# An antibody Fv against a Rha family transcriptional regulator

The starting design was an Fv that laid its VH CDR-H2 against a helix of a Rha family transcriptional regulator from Oxalobacteraceae. CDR-H1 and CDR-H3 met a neighbouring loop, while VL covered the surface beside it.

Target: MSKHLVEPGKVIELLGGNAKTAALCEVTPGAVSQWLHNGIPRTQLKYLRAVRPDVFGEAPAKRKRQRTPAPPP

Starting design: VH: QITLKESGPTLVKPTQTLTLTCTVSGFSVTDRFVHWIRQPPGKALEWLGVIKLLDFKLYNAAFMSRLTITKDNSKNQVVLTMNNMDPVDTATYYCARKNGSTGYFYYWGQGTLVTVSS VL: DIQMTQSPSSLSASVGDRVTITCKASQDIYKDLAWYQQKPGKAPKLLIYDASNRATGVPDRFSGSGYGTDFTFTISSLQPEDIATYFCQQSYDDPYTFGQGTKLEIK

In silico complex, binder last:
């Protein structure tokens, strides 16, 4: 799966909407609204993938493996 | 009442390791993220890093090779460690927390002076 | 990293003057900008968030505007207690970055 399959609106919906996403990321709801237009910042995506892998179709409980593999080159 | 307080002040010699502790009250370090920010004398603030949920760590790339941020949930503390200190690292170091409703640094410690000199 | 260029670096004004400080981002940060006041020996105090919103308890004479890359901070009528350094911060993406500051003096 490539990073290109991440739809900001779908991610925010699965996180529970603007207010919950804003609280989780410690940004304003206005910043989250801008992500719908402009995409989720790369560092926020890294964080969200780590704490809510279920939203990105990733296993929530990791065996002793490393974090989610990097996108292919 | 939300408060943050940095340990110190601290005098270190070049090449030594800096360790600063931020002790917080009025919230738990498990619930809110504590950031480290420094200010060299007369210069701009520099964001150093943060420890987030599940110990997710994000560091400013300029300091990443020598910076570690950890937390101690039982003591309600966040710890900054910076290796290989140099005189250019002389600054006031702050721990700070965002206000959830604004997403910006509303809560600041008083700051602690770290002096790096021979 | 997103660079924040602030101008002027210092200014001198009289009580009652309108003061304007600008901040320019090296890329689009939309409205994700804050303004802080810092008095000597003190931690920064948040004045403006999301470019134009006053933080709780901040007097009406302080305001901000802008979107994208160009932002303005205004004190409509300068007061003696406003002597400080003022600086912007982008909050769009990590690492958060700050303007170098504007030292404001009363003449």
């Amino acid at each position: 799966m490539s990073k290109h399959l991440v739809e900001p609106g779908k991610v925010i919906e699965l996180l529970g909407g603007n207010a919950k996403t804003a609280a989780l990321c410690e940004v304003t709801p206005g910043a989250v609204s801008q992500w719908l237009h402009n995409g989720i910042p790369r560092t926020q995506l890294k964080y969200l993938r780590a704490v809510r892998p279920d939203v990105f179709g990733e296993a929530p409980a990791k065996r002793k493996r490393q974090r989610t593999p990097a996108p292919p080159p | 009442q939300i408060t943050l307080k940095e340990s110190g002040p601290t005098l270190v010699k070049p090449t030594q390791t800096l360790t600063l502790t931020c002790t917080v009250s009025g919230f738990s370090v498990t619930d809110r993220f504590v950031h480290w920010i420094r200010q060299p004398p007369g210069k701009a603030l520099e964001w150093l890093g943060v420890i987030k949920l599940l110990d997710f760590k994000l560091y400013n790339a300029a300091f990443m090779s020598r910076l570690t941020i950890t937390k101690d949930n039982s003591k309600n503390q966040v710890v900054l460690t910076m290796n290989n200190m140099d005189p250019v690292d002389t600054a006031t170091y702050y721990c700070a927390r965002k206000n959830g409703s604004t997403g910006y640094f509303y809560y600041w410690g008083q700051g602690t002076l770290v002096t790096v000199s021979s | 990293d997103i660079q924040m260029t602030q101008s002027p670096s210092s200014l001198s004004a009289s009580v009652g003057d309108r003061v304007t400080i600008t901040c320019k981002a090296s890329q689009d940060i939309y409205k994700d900008l804050a303004w802080y006041q810092q008095k000597p020996g003190k931690a920064p105090k948040l004045l403006i968030y999301d470019a134009s919103n006053r933080a709780t308890g901040v007097p009406d004479r302080f305001s901000g505007s802008g979107y994208g890359t160009d932002f303005t901070f205004t004190i409509s009528s300068l007061q003696p207690e406003d002597i400080a350094t003022y600086f912007c911060q982008q909050s769009y993406d990590d690492p958060y970055t700050f303007g170098q500051g504007t030292k404001l003096e009363i003449k």

All structures and outcomes here were computed, and none was tested experimentally. Numbering runs sequentially along each chain, without an antibody scheme. Binder residues are marked VH or VL, and unmarked residues belong to the target.

Target Y47 sat among VH F33, VH K52, VH L53 and VH F56, and VH K98 hydrogen bonded to the backbone of E26. VL made hydrogen bonds to T28, N38 and T43.

## CDR-H1 and CDR-H2 around target E26 and Y47

The first mutant, VH F33->T, replaced a ring that lay against E26 and Y47. It was predicted to diminish binding, so the starting sequence remained the working design. No reliable pose emerged, but threonine was probably too short to span the space between those residues.

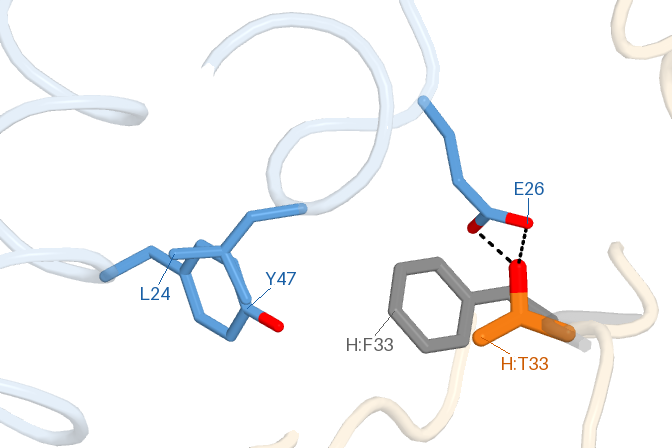
VH F33->T near target L24, E26 and Y47, with the old side chain gray, the new one orange and target residues blue. The close-ups each come from a single predicted structure, whose polar contacts are dashed; a bond that most other predictions lack is treated as absent in the text.

VH R32->S changed an arginine that only grazed E26. Predicted binding diminished, and the Fv could not be placed with confidence. Even with so little direct contact, a positive charge near the glutamate may have been useful.

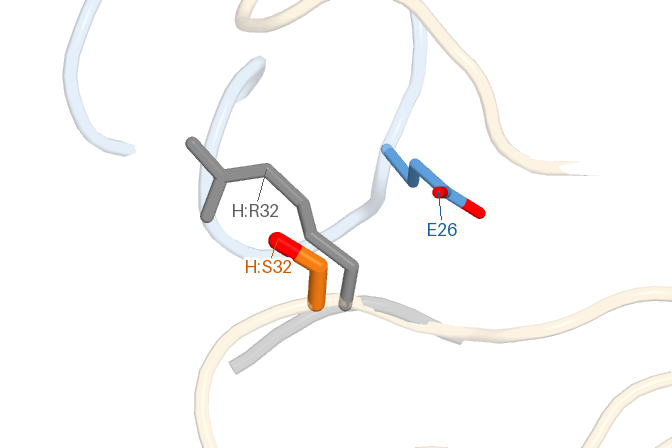
VH R32->S beside target E26.

VH F56->W enlarged a ring resting on K46, Y47 and A50. This was predicted to diminish binding and was dropped. Tryptophan kept those partners and reached Q66, but the pose moved, suggesting that the extra bulk disturbed the fit elsewhere.

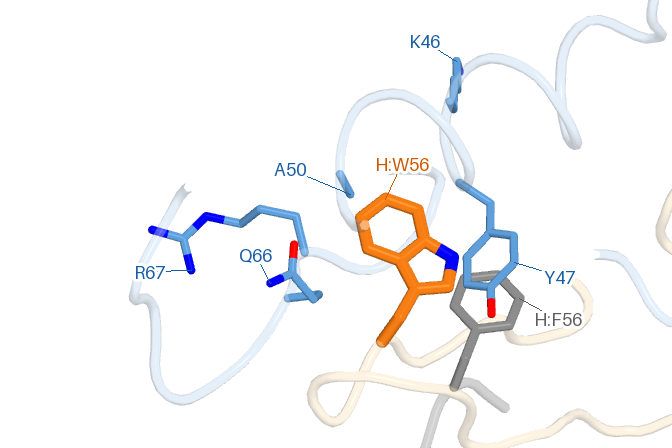
VH F56->W with target K46, Y47, A50, Q66 and R67.

## The VH loops and CDR-L3

The next mutant combined VH T30->A, VH K52->M and VL D93->R. The threonine had no consistent contact, the lysine lay against Y47, and the aspartate hydrogen bonded to T43. Together they were predicted to boost binding, and all three entered the working design.

Only the methionine steadily touched the target, offering Y47 an uncharged, flexible neighbour. The pose shifted: VL D32 gained hydrogen bonds to T28 and the A31 backbone, and VL Y92 met Q34. Meanwhile VL D50 lost its bond to T28, VL Y30 its packing against N38, and VL D94 its packing against T43. No single substitution could be credited from this mutant alone.

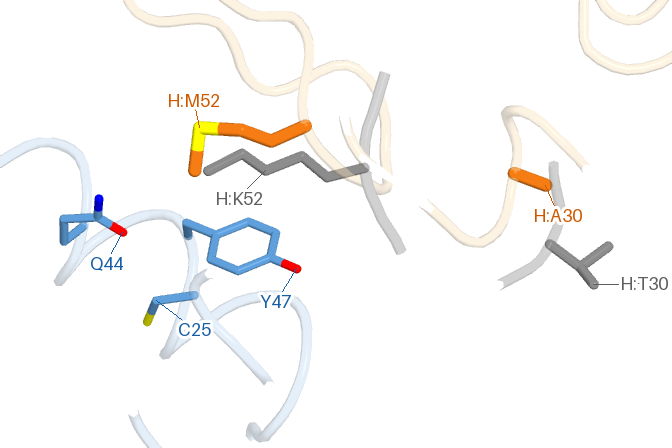
VH K52->M and VH T30->A with target C25, Q44 and Y47.

VH D31->P altered a residue that just brushed E26. The expected effect was diminished binding. Proline made no lasting contact, and although VL D32 now leaned on T28, its bond to A31 was lost, as was a bond from the VH F33 backbone to E26. Proline's restricted backbone may have bent CDR-H1 out of position.

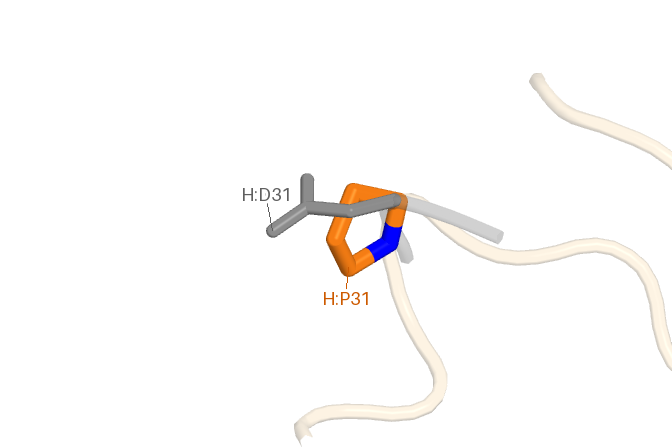
VH D31->P, with no target residue near enough to draw.

VH F33->Y, VH F56->L and VL Y92->M changed three aromatics at once. The first touched C25, E26 and Y47, the second K46, Y47 and A50, and the third Q34. Binding was predicted to diminish sharply. With no dependable pose, the cause remained open, though an added hydroxyl in a snug site or the loss of ring surface could have contributed.

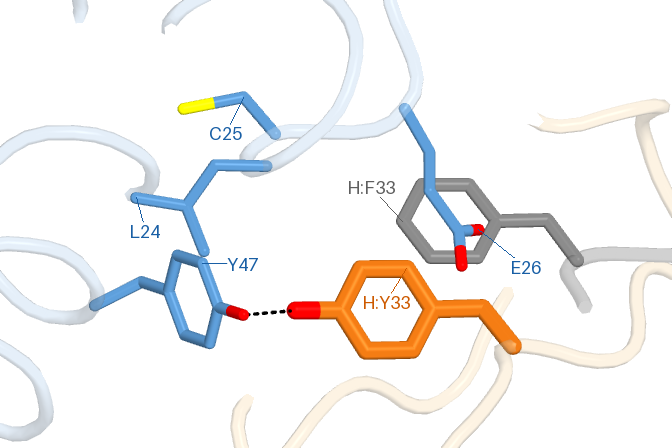
VH F33->Y among target L24, C25, E26 and Y47.

Another mutant joined VH L54->P, VH G103->M and VL R93->D. The leucine rested on A50 and V51, the glycine skimmed E26, V27 and T28, and the arginine had no steady partner. This combination greatly diminished predicted binding and left the pose uncertain. Methionine might have crowded the target loop, but the proline and the charge reversal were also plausible causes.

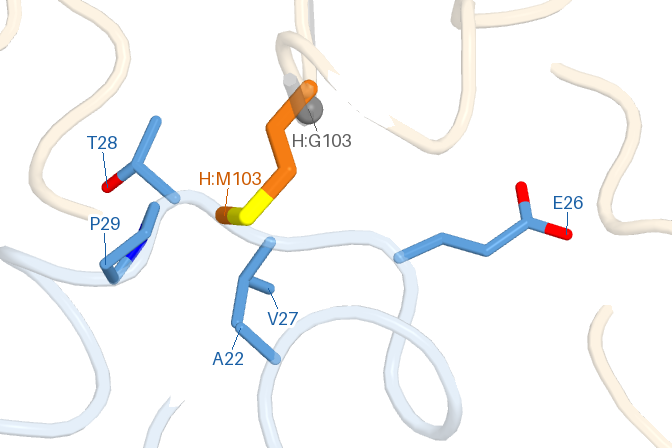
VH G103->M, laid onto the earlier pose, with target A22, E26, V27, T28 and P29.

VH R32->G removed the side chain that lightly touched E26. It was predicted to diminish binding. Glycine stayed marginally in contact and VH R97 formed a salt bridge with E26, yet the VH F33 backbone bond to E26 disappeared. As the serine mutant had suggested, arginine may have helped hold CDR-H1 against this glutamate.

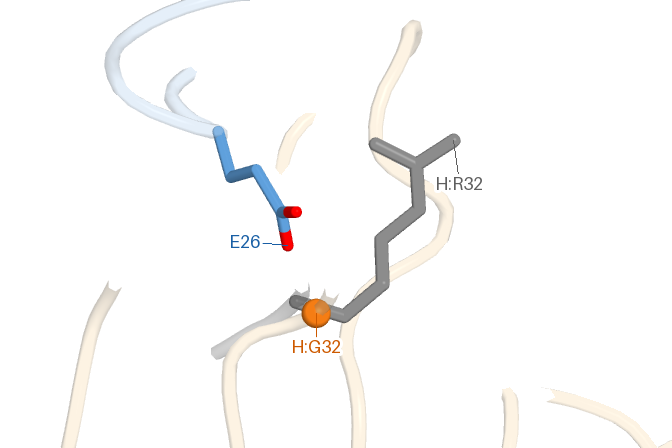
VH R32->G next to target E26.

## Both chains along the target loop from E26 to T28

VH R32->N came with VH Y104->D and VL S91->D. The arginine grazed E26, while the tyrosine pressed against T28 and the serine only just reached it. Modelled binding diminished steeply, and no trustworthy pose was found. Removing a positive charge and adding two negative ones near E26 probably hurt, although their shares could not be separated.

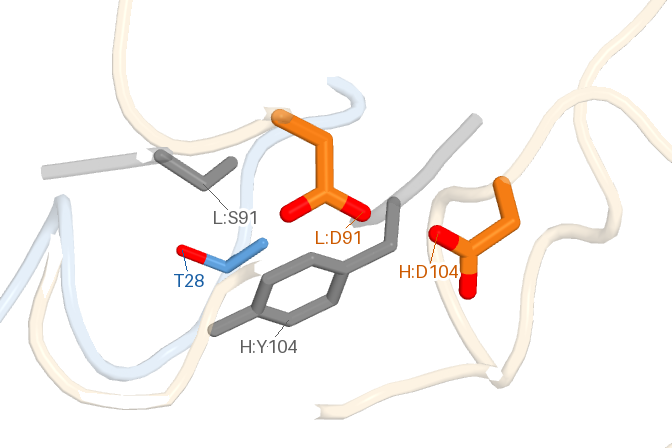
VH Y104->D and VL S91->D around target T28.

VL D32->E lengthened an acid that hydrogen bonded to T28 and the A31 backbone. The substitution was predicted to boost binding and joined the working design. Glutamate kept the T28 bond and lay against A31, while hydrogen bonds formed from VL Y30 to N38 and from VL D94 to T43. One extra methylene seemingly let VL hold T28 from a position that also suited its other contacts.

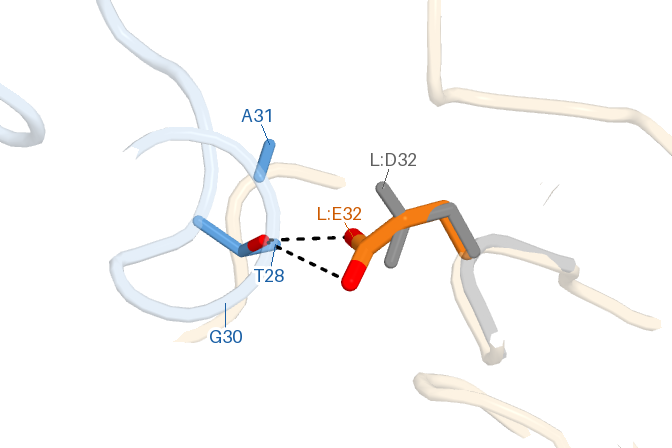
VL D32->E with target T28, G30 and A31, the old binder laid onto the new pose.

VH F33->K, VH L53->K and VL Y96->H were then made together. The phenylalanine contacted C25, E26 and Y47, the leucine also met Y47, and the tyrosine brushed V27. The set was predicted to diminish binding severely. No pose was convincing, but two charged lysines were probably poor replacements for the nonpolar surface around Y47.

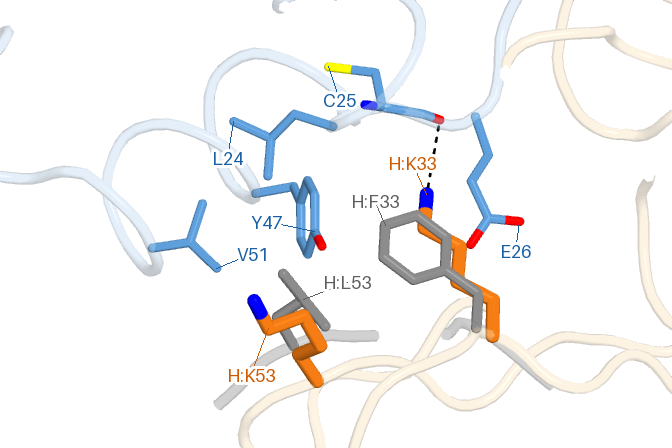
VH F33->K and VH L53->K with target L24, C25, E26, Y47 and V51.

VH F33->R changed only that ring between C25, E26 and Y47. Predicted binding diminished greatly. Arginine retained the C25 and E26 contacts and added hydrogen bonds to the C25 backbone and Q44, but it left Y47. The pose moved, and although VH L54 picked up A50, the bonds from VL Y30 to N38 and VL D94 to T43 broke. New local bonds apparently could not replace a ring seated against Y47.

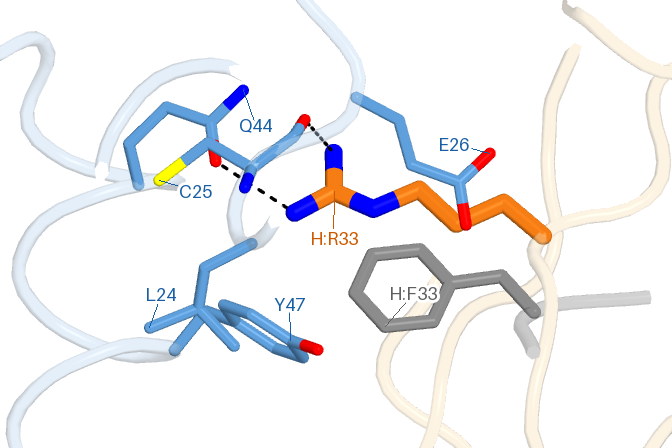
VH F33->R amid target L24, C25, E26, Q44 and Y47.

## The target surface from Q34 to A50

VL R93->D restored the starting residue at a position that only glanced off P41. It was predicted to diminish binding by a wide margin. Aspartate found no stable partner, the pose shifted, and the same VL bonds to N38 and T43 were lost. This isolated a benefit of arginine in the current background. Its own contacts did not explain that benefit, so an effect on charge balance or loop shape seemed likely.

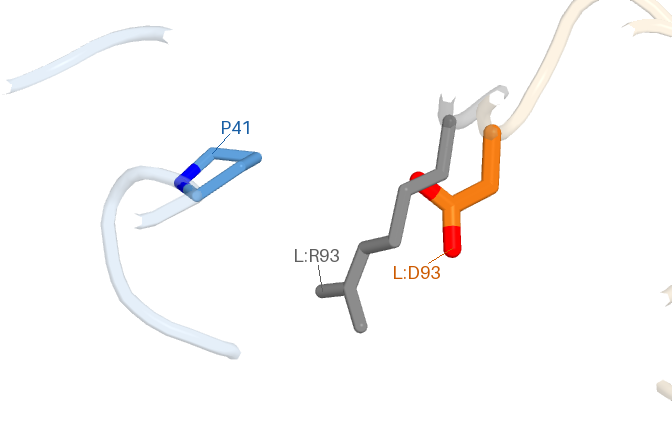
VL R93->D beside target P41.

VH F56->Q put an amide in place of the ring lying on K46, Y47 and A50. It boosted predicted binding and was carried into the working design. Glutamine still met Y47 and A50 but no longer K46. The contacts alone did not account for the gain, though together with the tryptophan result it suggested that a slimmer, polar side chain suited this spot.

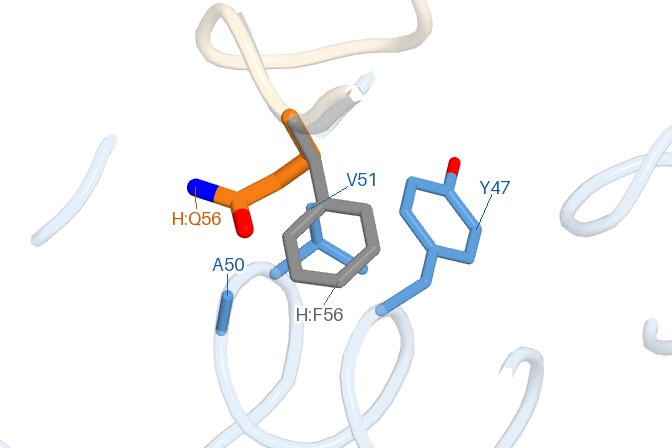
VH F56->Q with target Y47, A50 and V51, the old binder laid onto the new pose.

Three leucines came next: VH R32->L, VL Y30->L and VL D94->L. By now the arginine formed a salt bridge with E26, the tyrosine touched Q34 and bonded to N38, and the aspartate bonded to T43. Binding was expected to diminish drastically, and the pose was unresolved. Leucine's side chain could supply none of those polar bonds, which probably explained the combined loss.

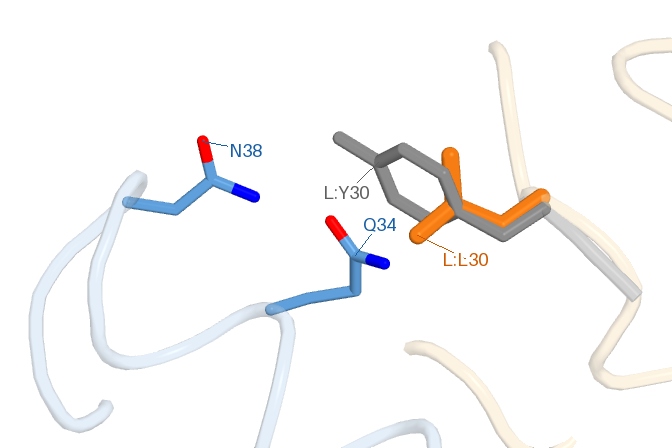
VL Y30->L, laid onto the earlier pose, with target Q34 and N38.

VH L58->N exchanged a leucine resting on T43 for a polar residue of similar size. Predicted binding was essentially unchanged, and the working design kept leucine. Asparagine touched T43 as well, so this contact apparently did not require a hydrophobic side chain.

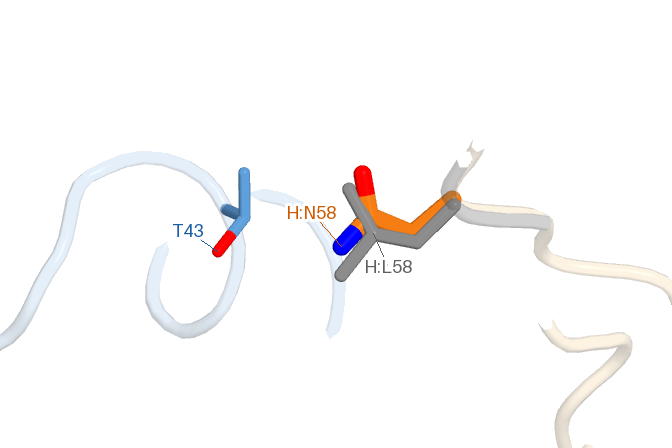
VH L58->N against target T43.

## CDR-H1 and CDR-L1

VH D31->E extended an acid that made only faint contact with E26. It left predicted binding about the same and was not kept. Glutamate brushed E26 and P69 without forming a firm interaction, consistent with proline's earlier cost arising from backbone shape.

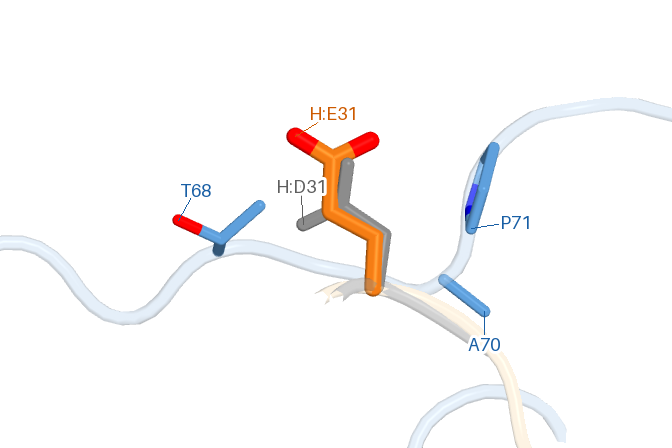
VH D31->E with target T68, A70 and P71.

VL E32->Y replaced the glutamate that hydrogen bonded to T28 and now lay against G30. This was predicted to diminish binding strongly. Tyrosine bonded to the G30 backbone and touched G30, A31 and Q34, but gave up T28. Both acids had kept that hydrogen bond, so it probably mattered more than the added surface.

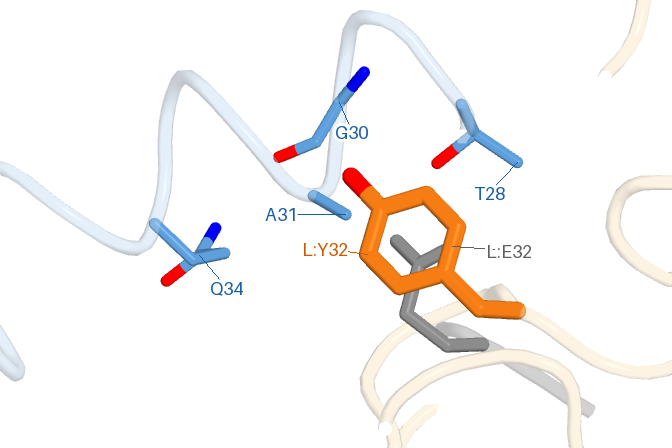
VL E32->Y with target T28, G30, A31 and Q34.

## The whole interface

The best design overall carried VH T30->A, VH K52->M, VH F56->Q, VL D32->E and VL D93->R. It was predicted to bind far better than the starting design, with a confidently modelled interface.

Final design: VH: QITLKESGPTLVKPTQTLTLTCTVSGFSVADRFVHWIRQPPGKALEWLGVIMLLDQKLYNAAFMSRLTITKDNSKNQVVLTMNNMDPVDTATYYCARKNGSTGYFYYWGQGTLVTVSS VL: DIQMTQSPSSLSASVGDRVTITCKASQDIYKELAWYQQKPGKAPKLLIYDASNRATGVPDRFSGSGYGTDFTFTISSLQPEDIATYFCQQSYRDPYTFGQGTKLEIK

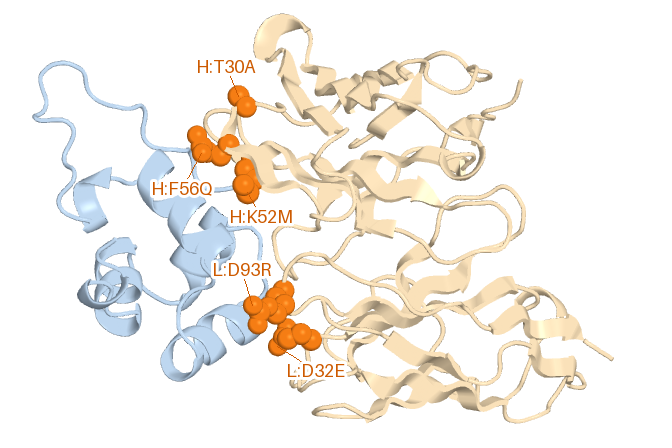
The final complex, with the target pale blue, the binder pale orange and side chains that differ from the start as orange spheres.

The predictions favored a nonpolar cradle for target Y47, built from VH F33, VH M52 and VH L53, with VH L54 on V51. Every mutant that replaced VH F33 lost ground. Nearby, glutamine was preferred to either ring tried at VH position 56, while VH position 58 accepted leucine or asparagine.

Around that cradle, they favored specific polar partners. Target E26 was held by VH R32, VH K98 and the VH F33 backbone, and T28 by VL E32 with VH Y104 alongside. VL Y30 and VL Y92 bonded to N38, and VL D94 to T43. Arginine was strongly preferred to aspartate at VL position 93, despite hardly touching the target.

The predictions argued against small or charged replacements for VH F33, removing the VH R32 charge, proline at VH position 31, tryptophan at VH position 56 and tyrosine at VL position 32. Extra contacts at a substituted residue were a poor guide when they came with a displaced pose or the loss of an existing hydrogen bond.